Side-chain recognition between a minibinder and a Francisella tularensis endonuclease domain-containing protein

The target, possibly a single domain of this protein: LNLDIYREKVIGNYIVDIYCDDLRLVIEIDGSSHDDKQEYESIRDLYLLGLDLKVLHIQDIDVKNNLDGVMRYLVDY

The starting minibinder, of 68 residues: QNLENLSLSELYELAEEELSKVIKKFKIIKEKEKKGEKVSEKENEEFKEALSIFLKAIKIFIKKEKQQ

Here is the predicted structure of the unmutated complex.
């Protein structure tokens, strides 16, 4: 289990919650939503996608619902 | 440590358990940092380990599911 994992990694002008370099995967653990925050996340997600990084959003509610969403996201992509 | 030997249902349960740990540990660490409290090396290592196991379990789960 030798993944290089970083917390609060700087990528461009953004600081991401979690970054796994080996998988080129950004993980955002989202605890709330706000109209301004949703707009900034969309712009950031597009920027990260442009760098060929995959962005996975995990909400801090029911773990079982999060896992189902994660599996669908990764299988379809 | 040999996740390749686990069944699909065992991999799913492992991923669920480790994701729960990741979320819980991440929130504790973030709250400590917000308060200016120190996060121990052990807390950091446990978070990274849980996340590592979660990601590997998912990777193997997807690989096995595609083979069916």
């Amino acid at each position: 289990l030798n993944l290089d994992i970083y917390r609060e990694k700087v990528i461009g002008n953004y600081i991401v919650d979690i970054y796994c370099d080996d998988l080129r995967l950004v993980i955002e653990i989202d605890g709330s939503s706000h109209d301004d925050k949703q707009e900034y996340e969309s712009i950031r997600d597009l920027y990260l996608l442009g760098l060929d990084l995959k962005v996975l959003h995990i909400q801090d509610i029911d773990v079982k619902n999060n896992l189902d969403g994660v599996m669908r996201y990764l299988v379809d992509y | 440590q040999n996740l390749e030997n686990l069944s699909l249902s065992e991999l799913y349960e492992l991923a669920e358990e480790e994701l729960s740990k990741v979320i819980k540990k991440f929130k504790i660490i973030k709250e400590k940092e917000k308060k200016g409290e120190k996060v121990s090396e052990k807390e950091n290592e446990e978070f990274k380990e849980a996340l590592s196991i979660f990601l590997k379990a998912i990777k193997i789960f997807i690989k096995k599911e595609k083979q069916q």

The site combined hydrophobic strand residues of the target (I5, I18, I27, I29, I58) with a hydrophobic helical surface (V63, L67, M71, L74, V75), accompanied by the charges of R7, E8, D17, D60 and D68. The binder met it with two helices. Helix 1 ran from target L67 past D60 to R7, and helix 2 returned from there across target I5 and L3 to V75.

All structures and changes in binding described here were predicted by computation, and none was measured. Each mutant was made from, and compared with, the best design up to that point, called the template. Mutations always refer to the binder.

1. E16L/K30I was probably a poorer predicted binder than the starting design, which remained the template. In helix 1, E16 had touched target L67, whereas leucine also reached V63 and K64. K30 had lacked a steady partner, and isoleucine lay against target E8. A nonpolar group beside a carboxylate may have been a poor match, but neither mutation was isolated.

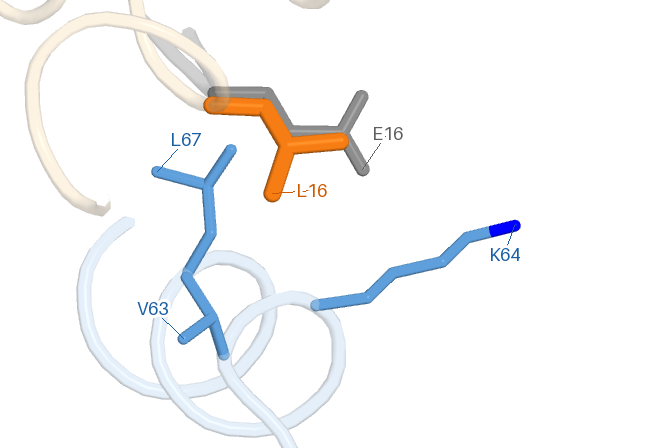
E16L beside target V63, K64 and L67, with the old side chain in gray, the new one in orange and target residues in blue. Dashes in these pictures mark polar contacts in a single prediction; the text counts only contacts that most of the models share.

2. F47A left predicted binding about the same and was not kept. The helix 2 ring had rested on target R7 and I18, and alanine held neither. Binder F26 shifted contact from target D17 to R7, while binder L51 picked up target I18, so neighbors may have compensated.

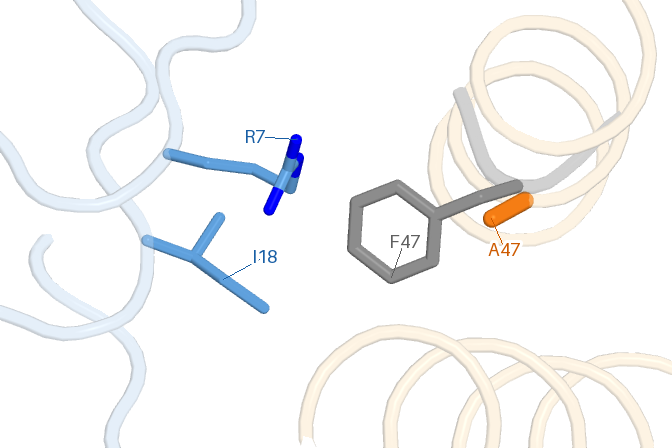
F47A with target R7 and I18.

3. Y12S/F26H, in helix 1, gave a better predicted binder and became the template. Serine only grazed target L67, giving up tyrosine's contact with M71 and hydrogen bond to D68. Histidine kept target D17 and I29 but released I18. Binder K30 gained a salt bridge to target E8, and binder L19 and L51 reached target N66 and I18, respectively. A polar ring may suit the nearby aspartate better than phenylalanine, although the gain belonged to the pair.

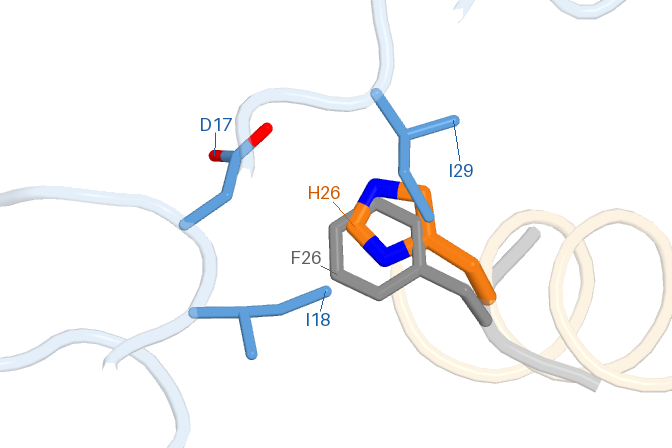
F26H with target D17, I18 and I29.

4. F54I was a poorer predicted binder and was dropped. From helix 2, phenylalanine had reached target L67 and V70, while isoleucine found no lasting contact. The shorter side chain apparently could not span the gap, and new contacts from binder I58 to target V70 and L74 did not make up for it.

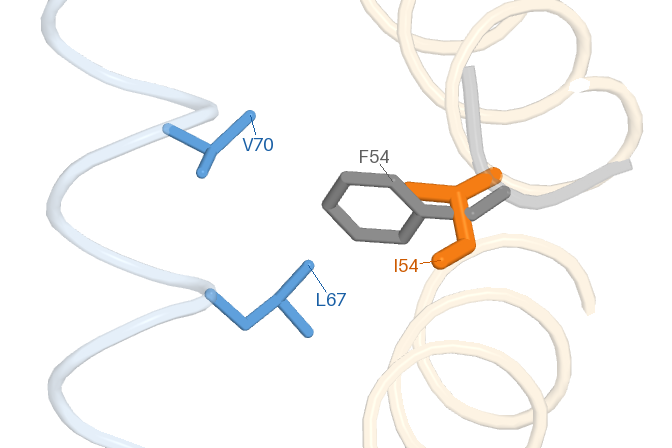
F54I with target L67 and V70.

5. A15M/E16K/L51N produced a far poorer predicted binder, and the template stood. In helix 1, position 15 traded a glancing contact with target L67 for M71, and position 16 moved from target K64 to L67. In helix 2, N51 kept target I5 but lost I18 and I27, and binder N44 lost its hydrogen bond to target R7. Burying an amide among hydrophobic strand residues was a plausible cost, though the other mutations may have contributed.

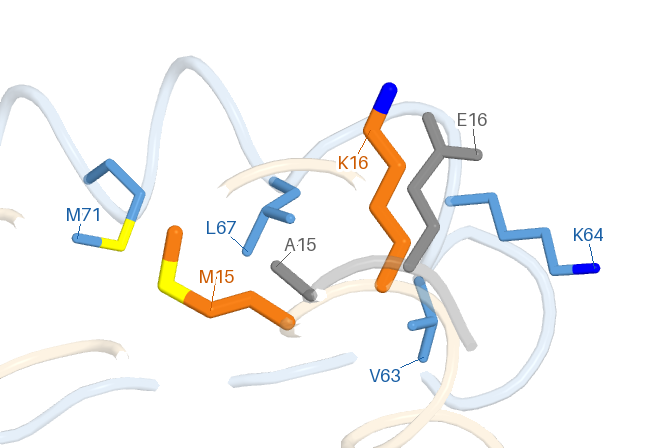
E16K and A15M with target V63, K64, L67 and M71.

6. E33Y/K56H/I62S was rejected as a far poorer predicted binder. Tyrosine in helix 1 lay against target E8, forfeiting glutamate's salt bridge to R7. In helix 2, histidine still touched target L1 but lacked lysine's hydrogen bond to its backbone, and serine kept target V75 but lost L74. The bridge from binder K30 to target E8 also disappeared. These scattered losses probably added up.

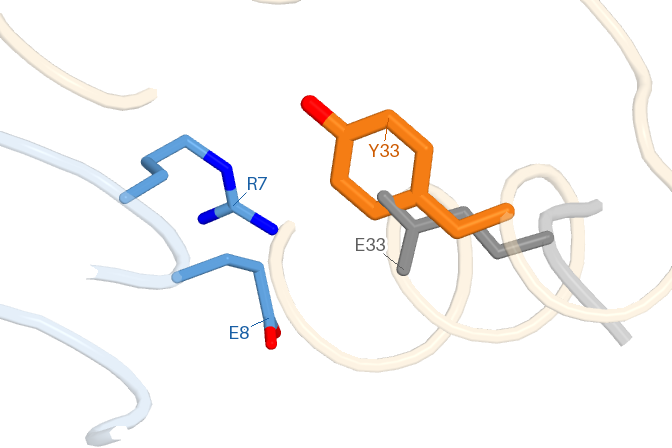
E33Y with target R7 and E8.

7. With E16R/E33D/L51I, predicted binding was essentially unchanged, and the template was retained. Position 16 switched from target K64 to L67. Aspartate preserved the salt bridge to target R7, still near the like charge of E8, and isoleucine held target I5 and I18 without I27. Conserving charge at 33 and hydrophobicity at 51 may explain the tolerance.

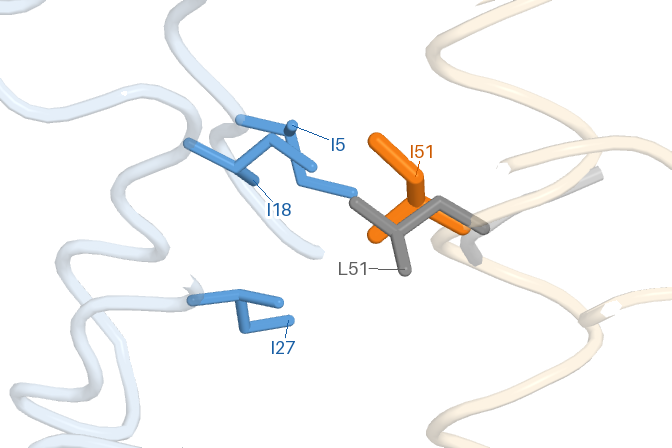
L51I with target I5, I18 and I27.

8. E16I/L55I/I58Y proved a far poorer predicted binder and was discarded. In the template, E16 had touched target K64, while L55 and I58 of helix 2 had met target L3 and L23, and L67 and M71, respectively. The mutant could not be placed reliably on the target. Crowding by tyrosine was conceivable, but there were no dependable contacts to show it.

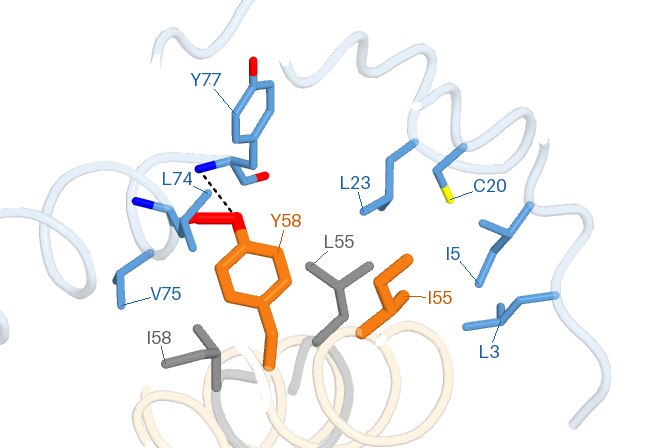
I58Y and L55I with target L3, I5, C20, L23, L74, V75 and Y77.

9. L19A made a poorer predicted binder, so leucine stayed. It had extended from helix 1 to target I58, V63 and N66, whereas alanine merely brushed target I58 and I61. Hydrogen bonds from binder N44 and K48 to target R7 and the I5 backbone were also lost. A methyl group was probably too small to fill this part of the interface.

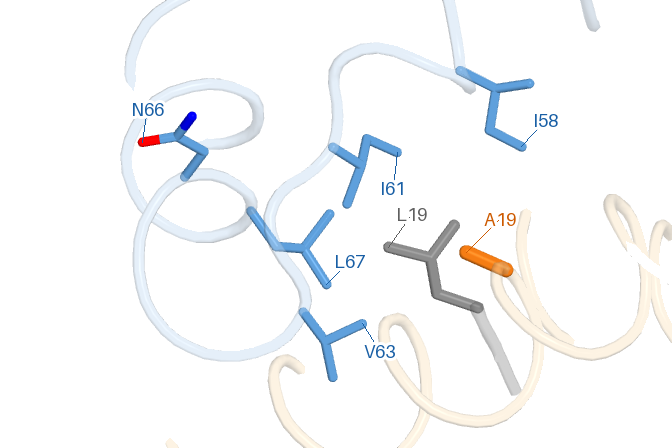
L19A with target I58, I61, V63, N66 and L67.

10. L51V yielded a better predicted binder and was carried forward. Valine in helix 2 retained target I5 and I18 and let go of I27. Binder K48 lost its hydrogen bond to the target I5 backbone, and binder F54 lost target L67, so the contacts did not explain the gain. A compact nonpolar group may simply have fitted more easily, since the larger isoleucine had reached the same partners in a mutant that brought no benefit.

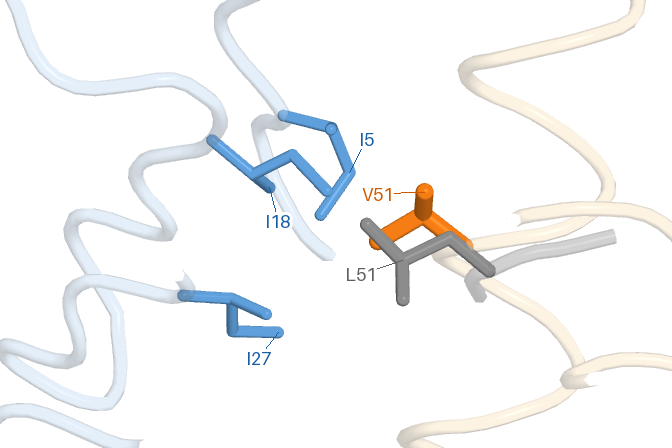
L51V with target I5, I18 and I27.

11. E18N/E31A/N44E was neither a better nor a poorer predicted binder and was set aside. Positions 18 and 31 of helix 1 had no steady partner before or after. In helix 2, glutamate replaced asparagine's hydrogen bond to target R7 with a salt bridge, perhaps adding little because binder E33 already paired with that arginine.

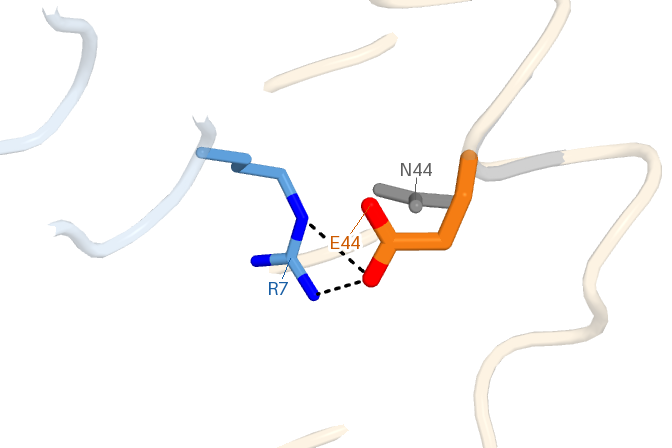
N44E with target R7.

12. S12Y/K56R/K59L was a better predicted binder and took over as the template. The restored tyrosine again covered target L67 and M71 and hydrogen-bonded to D68. In helix 2, arginine kept lysine's hydrogen bond to the target L1 backbone and its contact with L3. Position 59 moved from target L1 to L23, which binder L55 relinquished, and binder K66 settled against target V75. Broader hydrophobic coverage was a likely reason, though no single mutation could be credited.

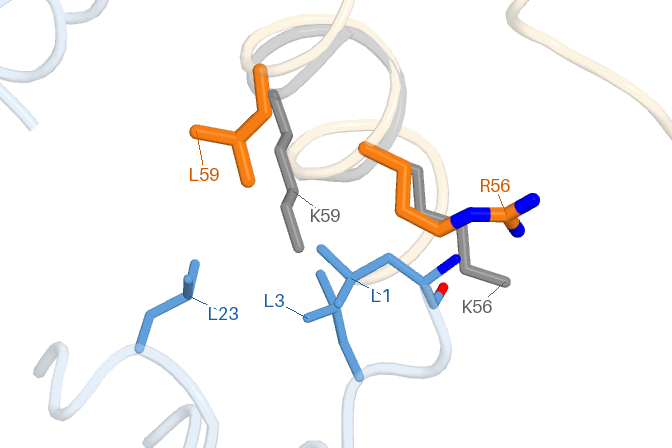
K56R and K59L with target L1, L3 and L23.

13. I23V/K27R/N44E made no appreciable difference to predicted binding and was not adopted. In helix 1, valine touched target D60 as isoleucine had, while arginine lost lysine's contact with it. E44 again formed a salt bridge to target R7. The effects were presumably small or offsetting.

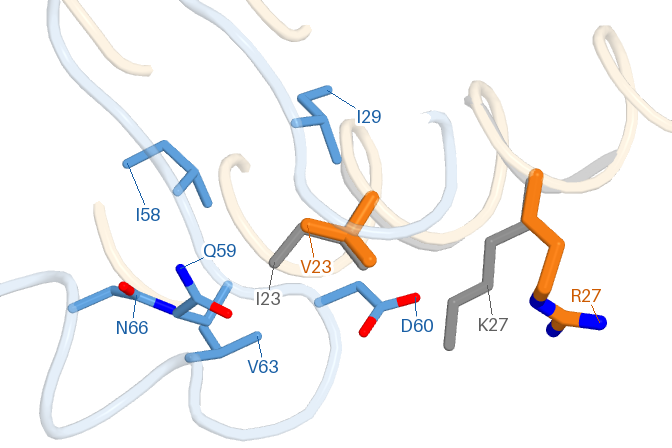
I23V and K27R with target I29, I58, Q59, D60, V63 and N66.

14. L3M/K27R/I29L was a comparable predicted binder, leaving the template in place. Binder position 3, in a loop, had no steady target contact in either form. This time R27 turned lysine's contact with target D60 into a salt bridge. Binder L29 lay against target R7 like the isoleucine before it, but binder N44 lost its hydrogen bond there, possibly cancelling any gain.

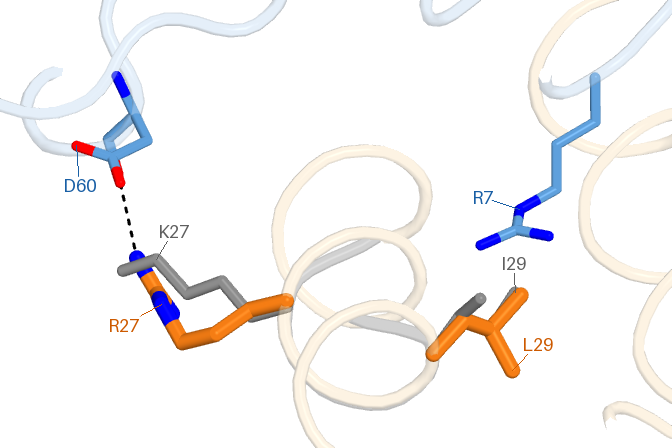
K27R and I29L with target R7 and D60.

15. Y12D/K66L gave a far poorer predicted binder and was not kept. Y12 had engaged target L67, M71 and D68, and K66 in helix 2 had touched target V75 and hydrogen-bonded to its backbone. No reliable bound arrangement emerged for the mutant. Because serine had been tolerated at 12, repulsion between aspartate and target D68 seemed likelier than loss of the ring alone, although losing the lysine may also have mattered.

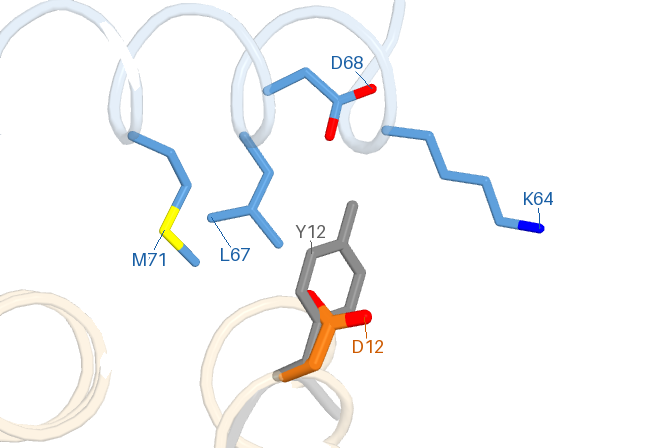
Y12D, laid onto the template's pose, with target K64, L67, D68 and M71.

16. After E13N, predicted binding stayed about level, and the template was unchanged. Neither side chain at this helix 1 position made steady contact with the target, which probably explained why removing the charge mattered so little.

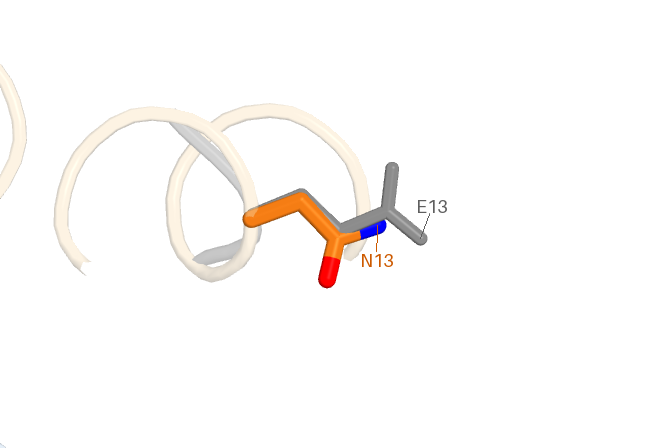
E13N, with no target residue near enough to be drawn.

17. Y12R/K30R/L55M roughly matched the template as a predicted binder and did not replace it. R12 kept target L67, lost M71 and formed a salt bridge with D68. R30 only skimmed target E8, where lysine had made a salt bridge. M55 held target I27 but not L3 or C20. The new charge pair may have balanced these losses.

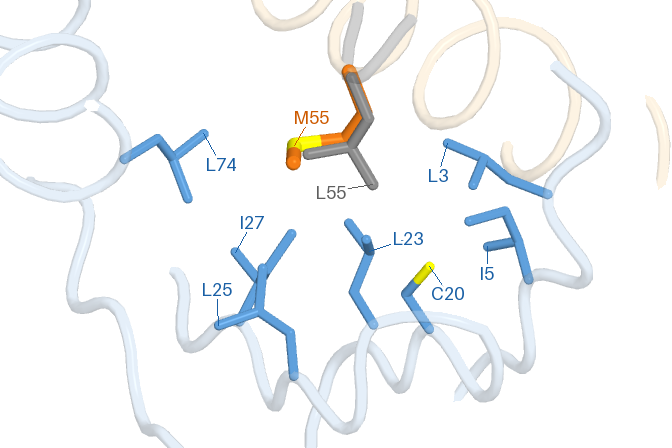
L55M with target L3, I5, C20, L23, L25, I27 and L74.

18. N44E alone was an equivalent predicted binder and was not retained. The hydrogen bond to target R7 once more became a salt bridge with side-chain contact. Charged groups must shed water to pair, and that cost may have consumed the added attraction.

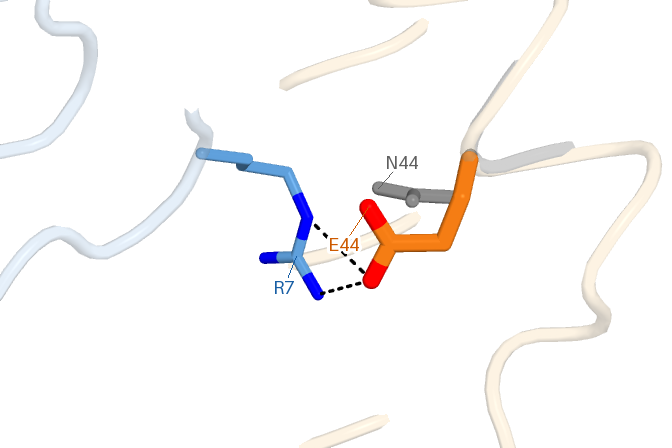
N44E beside target R7.

19. L19H/I23L/N44D changed predicted binding little, and the template stood. Histidine kept target V63 and exchanged target I58 for N66, perhaps supplying the bulk that alanine had lacked. Position 23 still touched target D60, although binder K27 no longer did. D44 replaced the hydrogen bond to target R7 with a salt bridge.

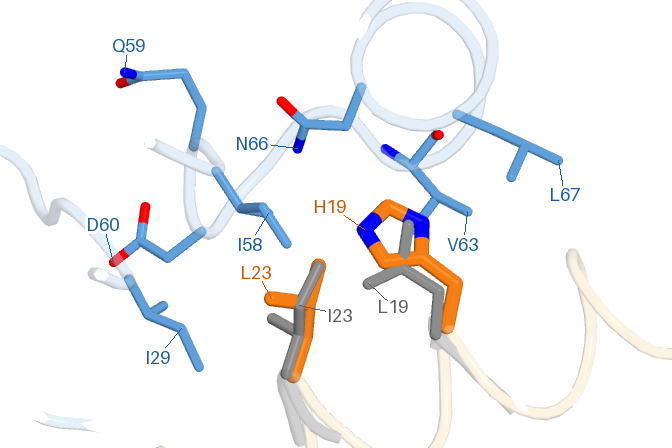
I23L and L19H with target I29, I58, Q59, D60, V63, N66 and L67.

The best design was mutant 12, a far better predicted binder than the start, with a confidently modelled interface. It carried F26H/L51V/K56R/K59L, position 12 having returned to tyrosine.

Its sequence: QNLENLSLSELYELAEEELSKVIKKHKIIKEKEKKGEKVSEKENEEFKEAVSIFLRAILIFIKKEKQQ

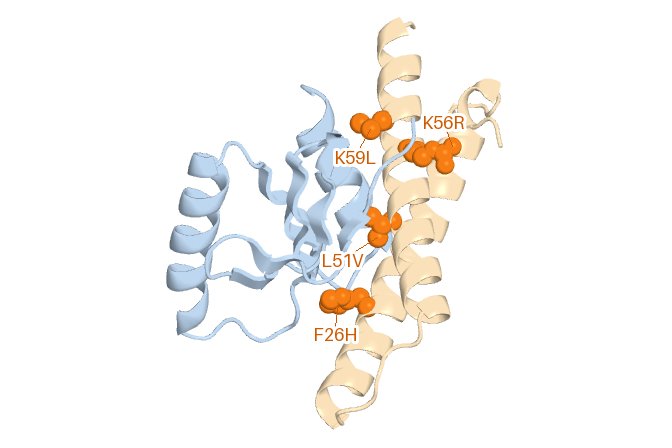
The final complex, with the target in pale blue, the binder in pale orange and side chains that differ from the start as orange spheres.

The predictions favored hydrophobic side chains sized to their places. Against the target's helical surface, binder positions 19 and 54 needed bulk, supplied by leucine and phenylalanine. Against target I5 and I18, the smaller valine was preferred at 51, the only improvement traced to a single mutation. Binder Y12, L55, I58, L59, F61 and I62 extended this nonpolar face, whereas the ring of F47 was dispensable in the starting design.

Around that face, the favored design matched the target's polar groups: binder H26 lay by target D17, K30 and E33 paired with target E8 and R7, and R56 and K66 hydrogen-bonded to the target backbone. Further salt bridges from binder 27 or 44 brought no evident predicted gain. The clearest changes to avoid were L19A and F54I. On the weaker evidence of combined mutations, the predictions also disfavored an acid at 12, a polar residue at 51, tyrosine at 58, and the joint loss of the acid at 33, the base at 56 and the hydrophobic side chain at 62.